# A minibinder for a thioredoxin-like fold protein

Our target is a thioredoxin-like fold domain-containing protein from Alphaproteobacteria.

Target sequence: MGNFLKSASLSIILLFSVATSQAAELLMFEHVGCVVCKKFKAEMLPKYLTSKYAKEMPIRSIVAGDDAAYEGITLKSYPFYYSPTFILVEDNKELVRIRGFGGEELFWQQIANIYANHKHKFKS

Starting binder: DIERDRALHRALIAMMRALKASEDDQARLFELWKKLVNAPDGEREEYIDELRAYAEEVIRRSGKADDPEVREKAQELFDLLRRAQ

Modelled complex:
Amino acid sequence: MGNFLKSASLSIILLFSVATSQAAELLMFEHVGCVVCKKFKAEMLPKYLTSKYAKEMPIRSIVAGDDAAYEGITLKSYPFYYSPTFILVEDNKELVRIRGFGGEELFWQQIANIYANHKHKFKS
Amino acid sequence: DIERDRALHRALIAMMRALKASEDDQARLFELWKKLVNAPDGEREEYIDELRAYAEEVIRRSGKADDPEVREKAQELFDLLRRAQ
Repeated sequence: MGNFLKSASLSIILLFSVATSQAAELLMFEHVGCVVCKKFKAEMLPKYLTSKYAKEMPIRSIVAGDDAAYEGITLKSYPFYYSPTFILVEDNKELVRIRGFGGEELFWQQIANIYANHKHKFKS
Repeated sequence: DIERDRALHRALIAMMRALKASEDDQARLFELWKKLVNAPDGEREEYIDELRAYAEEVIRRSGKADDPEVREKAQELFDLLRRAQ
């Protein structure tokens, strides 16, 4: 009876782990007190969340010092030299990054280019 | 040196966390770290001195200079800054 329950619990844990590891994400790396990051979150983020891009490249924030938030993700270089830095990740690997936020028009151009160049790899 | 710059960044974050530093102090310390990282080799000492001075001011204002964790993290930061000179 105890061995049967332990086996069932392990199976459930493994299923959840597999389901969460393959989707693309847009990671926003930032520092505490970043004025540009606050502006992005107040003015740009609501527009991004309602765009077609948010469904295939869901965005999430990672603050410097929260290493657990990107544990297991392979990045090409240290993500905190510029704040914000946006990194597109799929299968826990960096595909491309945007350093900084240069305004709404430029951000949309950068996102559109990333989407066009990488959409064939998305598994959503 | 890339490895030194990363070690400084991590030590700075660890100290600010131990201090529960304000957003404004964290933002200022990050900008001073960026100045140091981007400094020409012949100009690094001025930026090291500026970063050390501000870090010392933040520690003093916190009232936590005698907290063992703050002392440990601050010492790690100041040791790294001394080696960077």

Every structure and outcome you will meet here is a model's prediction, and none comes from an experiment.

## Facing the target's Tyr78 and Val32

We begin with two mutations in the binder: lysine in place of Arg6 and glycine in place of Ala27. Arg6, on helix 1, lies against the target's Tyr78, while Ala27, on helix 2, rests on the target's Gly33. Introduced together, they are a predicted improvement for binding, and this mutant becomes the parent, the design we build on.

Lys6 keeps the Tyr78 contact, Gly27 only grazes the target's Val32 and Gly33, and the binder's Asp5 now meets the target's Tyr81. Removing a methyl group may let helix 2 settle closer, but we cannot divide the credit.

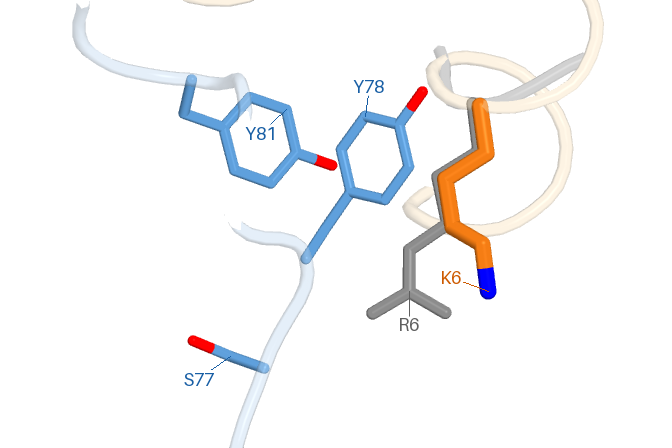
Lysine in place of Arg6 near the target's Ser77, Tyr78 and Tyr81, with the old side chain gray, the new one orange and target residues blue. These views use one predicted model apiece and draw its polar contacts as dashes; the discussion ignores those that don't recur across predictions.

Now take leucine in place of Lys6 and aspartate in place of Glu23. The lysine leans on Tyr78, and the glutamate touches Val32 and forms a salt bridge with the target's Lys38. Carrying both, the binder is predicted to bind far worse than the parent.

There is no reliable bound structure to inspect. Aspartate may be too short for the salt bridge, and leucine lacks lysine's reach and charge, so either could be responsible.

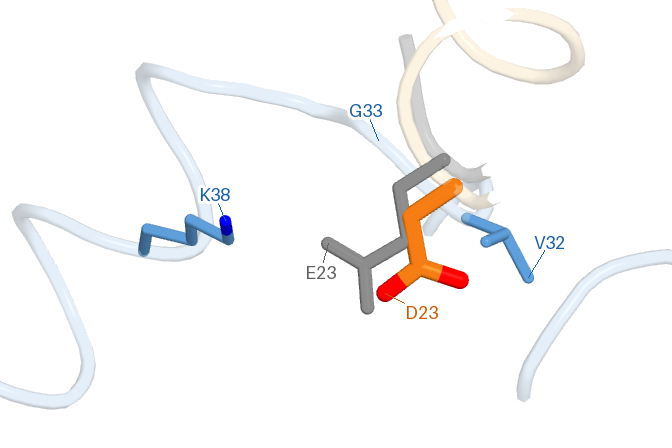
Aspartate in place of Glu23, with the target's Val32, Gly33 and Lys38.

## Helix 1, from Arg17 to Ile2

The binder's Arg17 lies against the target's Gly65 and hydrogen-bonds to its backbone. With phenylalanine in place of Arg17, the calculation suggests poorer binding, so we keep the parent.

The ring finds no lasting contact with the target. It cannot supply the hydrogen bond, and a large hydrophobic group may be ill suited to this edge of the site.

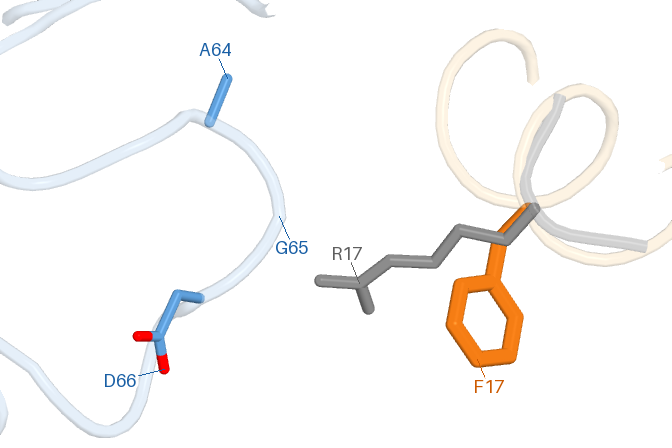
Phenylalanine in place of Arg17, with the target's Ala64, Gly65 and Asp66.

Next comes valine in place of Ile2, with methionine in place of Ala84. Ile2 only brushes the target's Tyr81, and Ala84, on helix 4, has no stable contact with the target. The pair is a predicted improvement for binding and gives us a new parent.

Val2 skims Tyr78 and Tyr81, and Met84 still has no regular partner on the target. These contacts do not explain the gain.

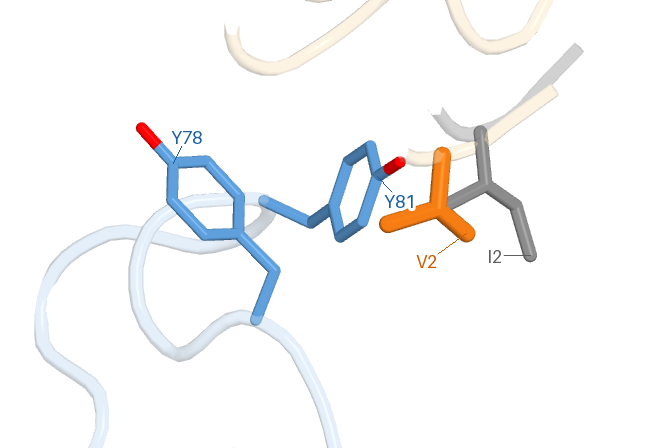
Valine in place of Ile2, with the target's Tyr78 and Tyr81.

Here we have glutamate in place of Arg17, the residue bonded to Gly65, and valine in place of Ile59, a helix 3 residue that does not engage the target. This mutant is expected to bind like the parent, which stays.

Neither new residue holds on to the target. So the Gly65 hydrogen bond looks dispensable, at least in this pairing, and phenylalanine's trouble may have more to do with its bulky, nonpolar ring.

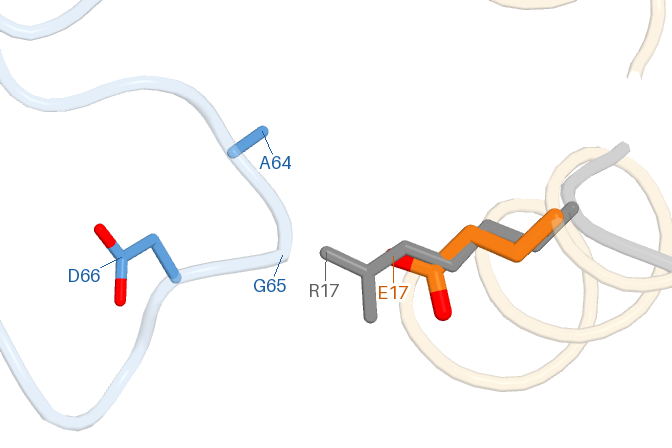
Glutamate in place of Arg17, with the target's Ala64, Gly65 and Asp66.

## The target's His31 and its aromatic neighbors

Consider tyrosine in place of His9 and histidine in place of Phe30. The binder's His9 hydrogen-bonds to the target's His31 and Tyr78, and nestles against both and against Phe80. The binder's Phe30 touches His31 and the target's Ser83. Modelling the pair suggests far poorer binding, and we set it aside.

No dependable pose emerges. Tyrosine may be too long for histidine's hydrogen bonds, while position 30 trades a hydrophobic ring for a polar one. We cannot tell which matters more.

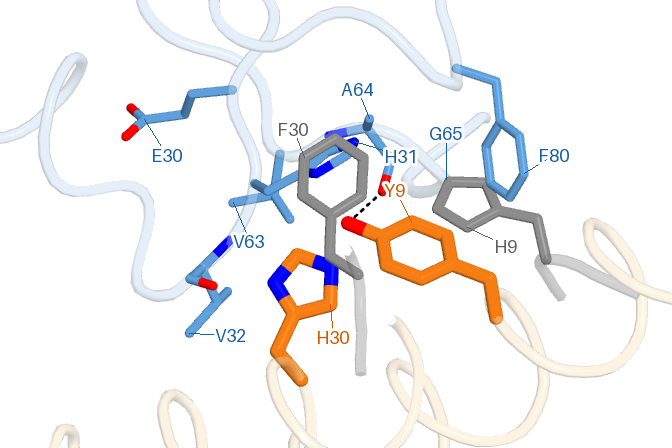
Tyrosine in place of His9 and histidine in place of Phe30, with target residues including His31, Val32, Ala64, Gly65 and Phe80.

What about asparagine in place of Lys6, the residue lying on Tyr78? On its own, this mutation is a large predicted setback, and the lysine stays.

Asn6 still touches Tyr78, and the binder's Arg10 joins it there. But the binder's Trp33 loses Tyr78 and Phe80, and its Ile13 loses Gly65. A long, positively charged side chain can lie along an aromatic ring, and my inference is that it helps seat the whole binder here. That would fit the leucine mutant too.

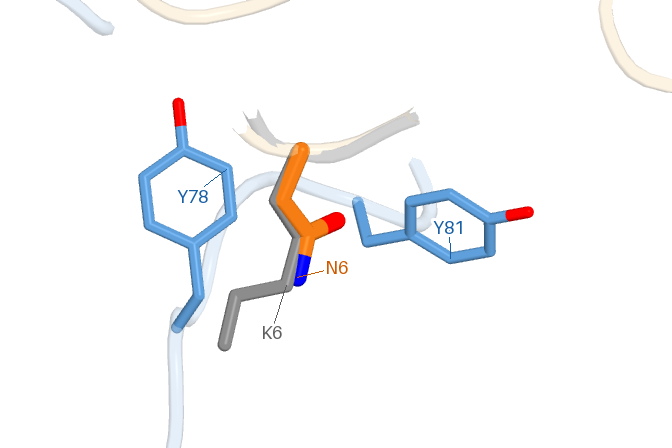
Asparagine in place of Lys6, with the old binder laid onto the new pose beside the target's Tyr78 and Tyr81.

On helix 2, we put glutamate in place of Lys34, which makes only glancing contact with Tyr81. With this charge reversal, the binder is predicted to bind better, and the mutant takes over as parent.

Glu34 sits against His31 and hydrogen-bonds to it. The binder's Trp33 now reaches His31 too, and its Asn38 gains hydrogen bonds to the Tyr81 backbone and to the target's Tyr82. Meanwhile His9 stops packing against His31, and Phe30 leaves Ser83. A carboxylate is a good partner for a histidine ring's NH, and that pairing probably helps position helix 2.

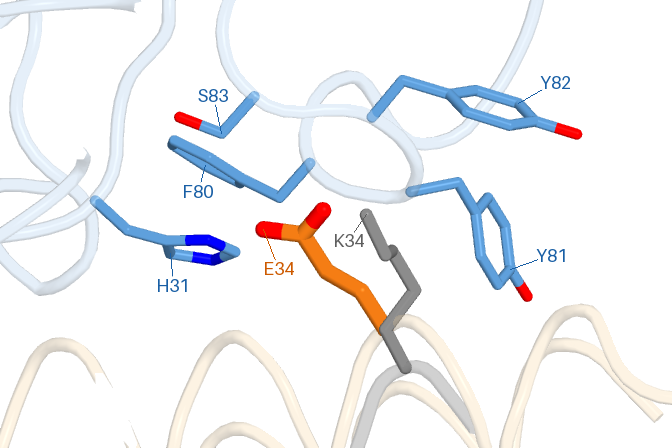
Glutamate in place of Lys34, with the target's His31, Phe80, Tyr81, Tyr82 and Ser83.

Now try asparagine in place of Asp5 and arginine in place of Glu34. In the parent, Asp5 touches and hydrogen-bonds to Tyr81, and Glu34 does the same with His31. The calculation suggests far poorer binding, so neither mutation goes forward.

Asn5 keeps touching Tyr81 without the hydrogen bond, and Arg34 turns from His31 to Tyr81. Trp33 loses His31, and Asn38 loses the Tyr81 backbone. Much of the arrangement that came with Glu34 is undone, though the missing Asp5 carboxylate may also contribute.

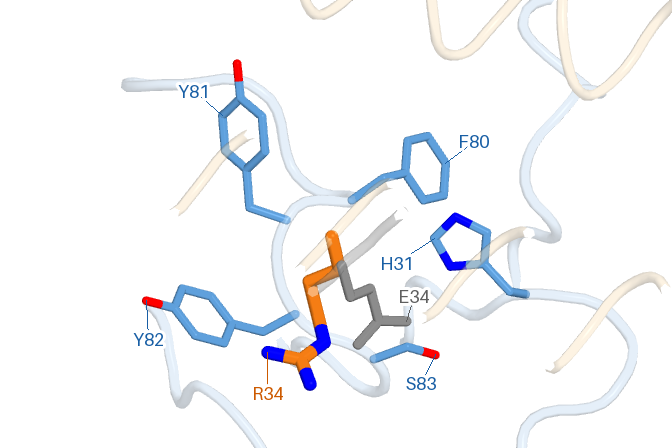
Arginine in place of Glu34, with the target's His31, Phe80, Tyr81, Tyr82 and Ser83.

Our next mutant has methionine in place of Glu23 and leucine in place of Glu34. Glu23 rests on Val32 and Gly33 while pairing with the target's Lys38, and Glu34 holds His31. Together, the mutations are a predicted setback, and the parent is unchanged.

Met23 only grazes the target, and Leu34 moves over to Tyr81. Trp33 comes off His31, and Asn38 comes off Tyr82. Hydrophobic contact seems not to replace the salt bridge and hydrogen bond, although we cannot weigh those losses separately.

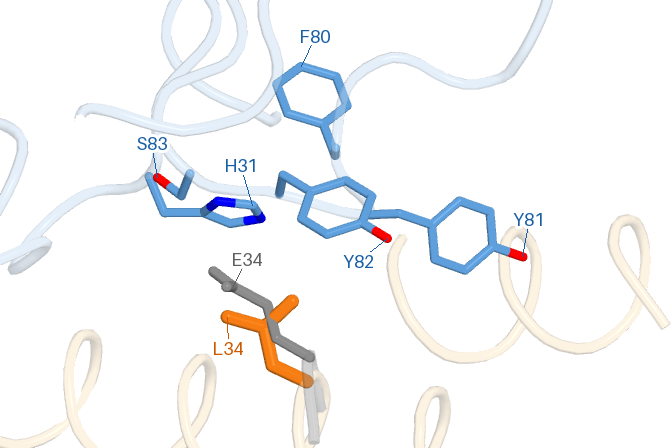
Leucine in place of Glu34, with the target's His31, Phe80, Tyr81, Tyr82 and Ser83.

## Along helix 2

We return to glutamate in place of Arg17, this time with leucine in place of Phe30. The old residues contact Gly65 and His31, respectively. Carrying both mutations, the binder is expected to bind like the parent, which we retain.

Glu17 again has no lasting target contact. Leu30 takes over the packing against His31, and His9 packs there once more. Position 30 apparently need not be aromatic.

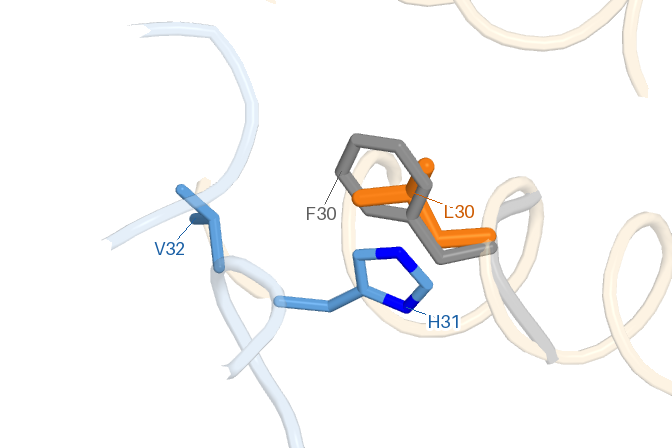
Leucine in place of Phe30, with the target's His31 and Val32.

Suppose we put tryptophan in place of Phe30, beside His31, and change nothing else. Modelling suggests poorer binding, so phenylalanine stays.

Trp30 still lies against His31, and the contacts give no clear cause. Perhaps the larger indole fits less comfortably in a space that accepts phenylalanine or leucine.

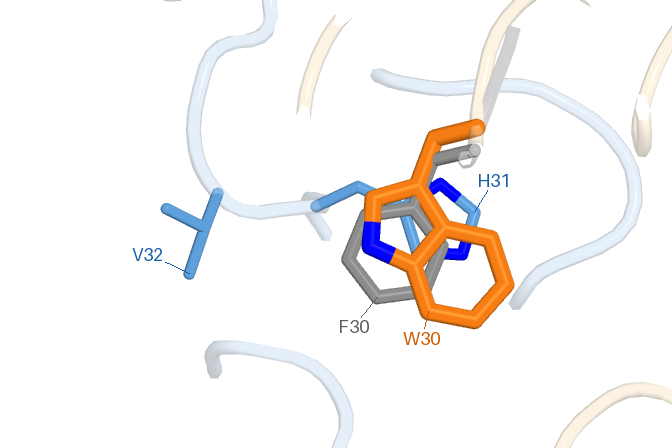
Tryptophan in place of Phe30, with the target's His31 and Val32.

Now combine arginine in place of Lys6, at Tyr78, with leucine in place of Phe30, at His31. This is predicted to be a neutral change, and the parent remains.

Both contacts survive, and the binder's Arg10 adds a salt bridge to the target's Asp67, with no evident net benefit. Arginine and lysine look about equally suitable at position 6. That hints that Gly27 mattered more in our first mutant, though we have not seen that mutation alone.

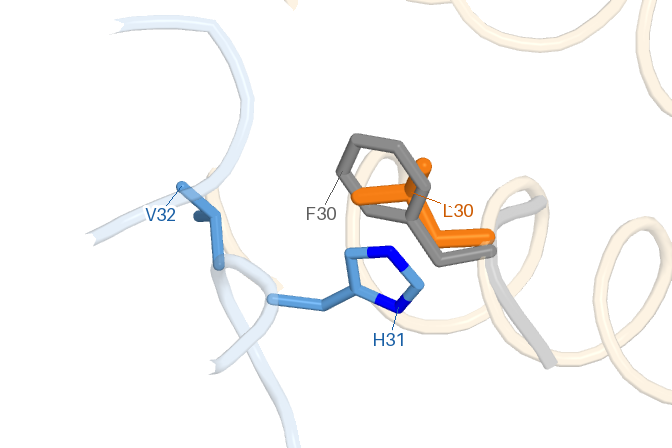
Leucine in place of Phe30, shown in the mutant that also carries Arg6, with the target's His31 and Val32.

Farther along the helix, we try arginine in place of Asn38. This binder residue hydrogen-bonds to the Tyr81 backbone and to Tyr82, which it also rests against. The mutant is expected to bind like the parent, and we keep the asparagine.

Arg38 preserves the backbone hydrogen bond and lies against both tyrosines, but gives up the hydrogen bond to Tyr82. The extra packing plausibly offsets that loss.

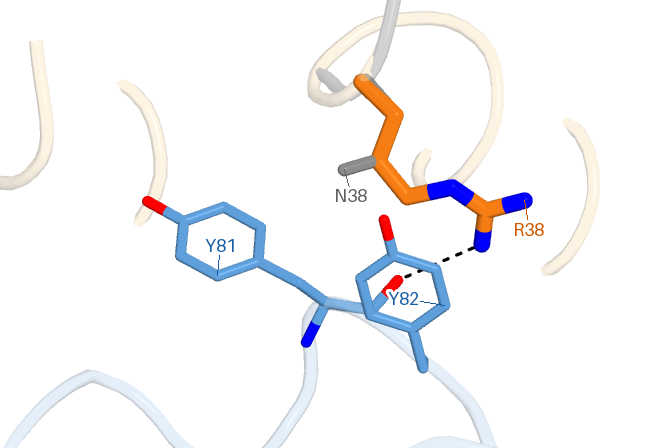
Arginine in place of Asn38, with the target's Tyr81 and Tyr82.

Take alanine in place of Glu23 and asparagine in place of Glu34, the partners of the target's Lys38 and His31. The calculation suggests far poorer binding, and both glutamates stay.

Ala23 hardly reaches Val32 and Gly33, and cannot form a salt bridge. Asn34 hydrogen-bonds to the Tyr81 backbone instead of His31. Phe30 regains Ser83, but Trp33 loses His31 and Asn38 loses its hydrogen bonds. Polarity alone may be insufficient at position 34, though the alanine could account for much of the drop.

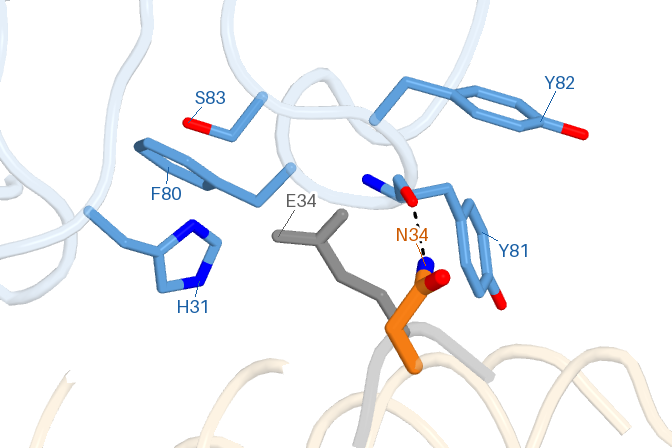
Asparagine in place of Glu34, with the target's His31, Phe80, Tyr81, Tyr82 and Ser83.

Then there is histidine in place of Gln26, which leans on Val32. Introduced into this binder, it is a predicted setback, and we do not keep it.

His26 still touches Val32, but Glu23 no longer does. Glu34 trades its His31 hydrogen bond for one to the Ser83 backbone, and Trp33 leaves His31 as His9 packs against it again. The stiffer ring may nudge helix 2 out of position, with effects two turns away.

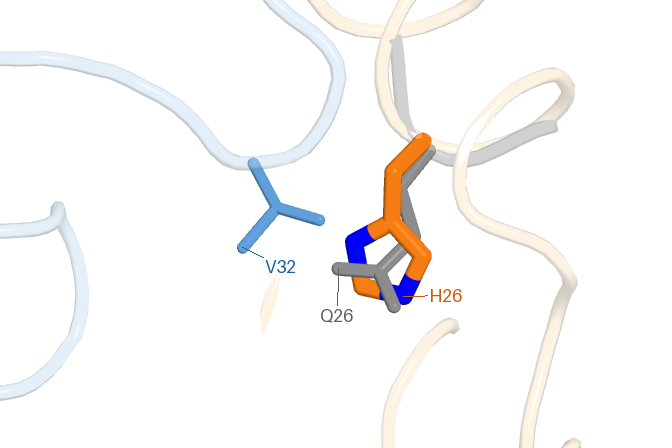
Histidine in place of Gln26, with the target's Val32.

## The whole interface

The best design overall carries Val2, Lys6, Gly27, Glu34 and Met84. It is predicted to bind far better than the starting binder, with a confidently modelled interface.

Final binder: DVERDKALHRALIAMMRALKASEDDQGRLFELWEKLVNAPDGEREEYIDELRAYAEEVIRRSGKADDPEVREKAQELFDLLRRMQ

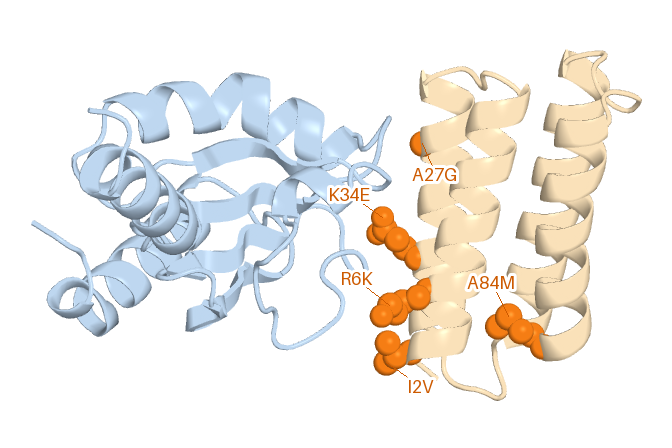
The final complex, with the target pale blue, the binder pale orange and side chains that differ from the start shown as orange spheres.

So what does this target want? The predictions favor two helices laid across its loops, around His31 and the aromatic stretch from Tyr78 to Tyr82. On binder helix 1, they favor a long, positive side chain at position 6, lysine or arginine, against Tyr78. His9 hydrogen-bonds to His31 and Tyr78, and Asp5 to Tyr81, though neither was changed alone. Ile13 covers Ala64 and Gly65, while position 17 appears to accept either charge.

On helix 2, they favor glutamate at 34 for His31 and, less certainly, glutamate at 23 for the target's Lys38. Flexible glutamine suits position 26, and the backbone of Gly27 hydrogen-bonds to that of Val32. Position 30 takes a moderately sized hydrophobic residue, phenylalanine or leucine, and position 38 a hydrogen-bond donor, asparagine or arginine. Trp33 and Val37, never varied, supply packing against the aromatic stretch.

The predictions argue against asparagine at 6, phenylalanine at 17, histidine at 26 and tryptophan at 30, and against mutations that pull Glu34 and Trp33 away from the target's His31.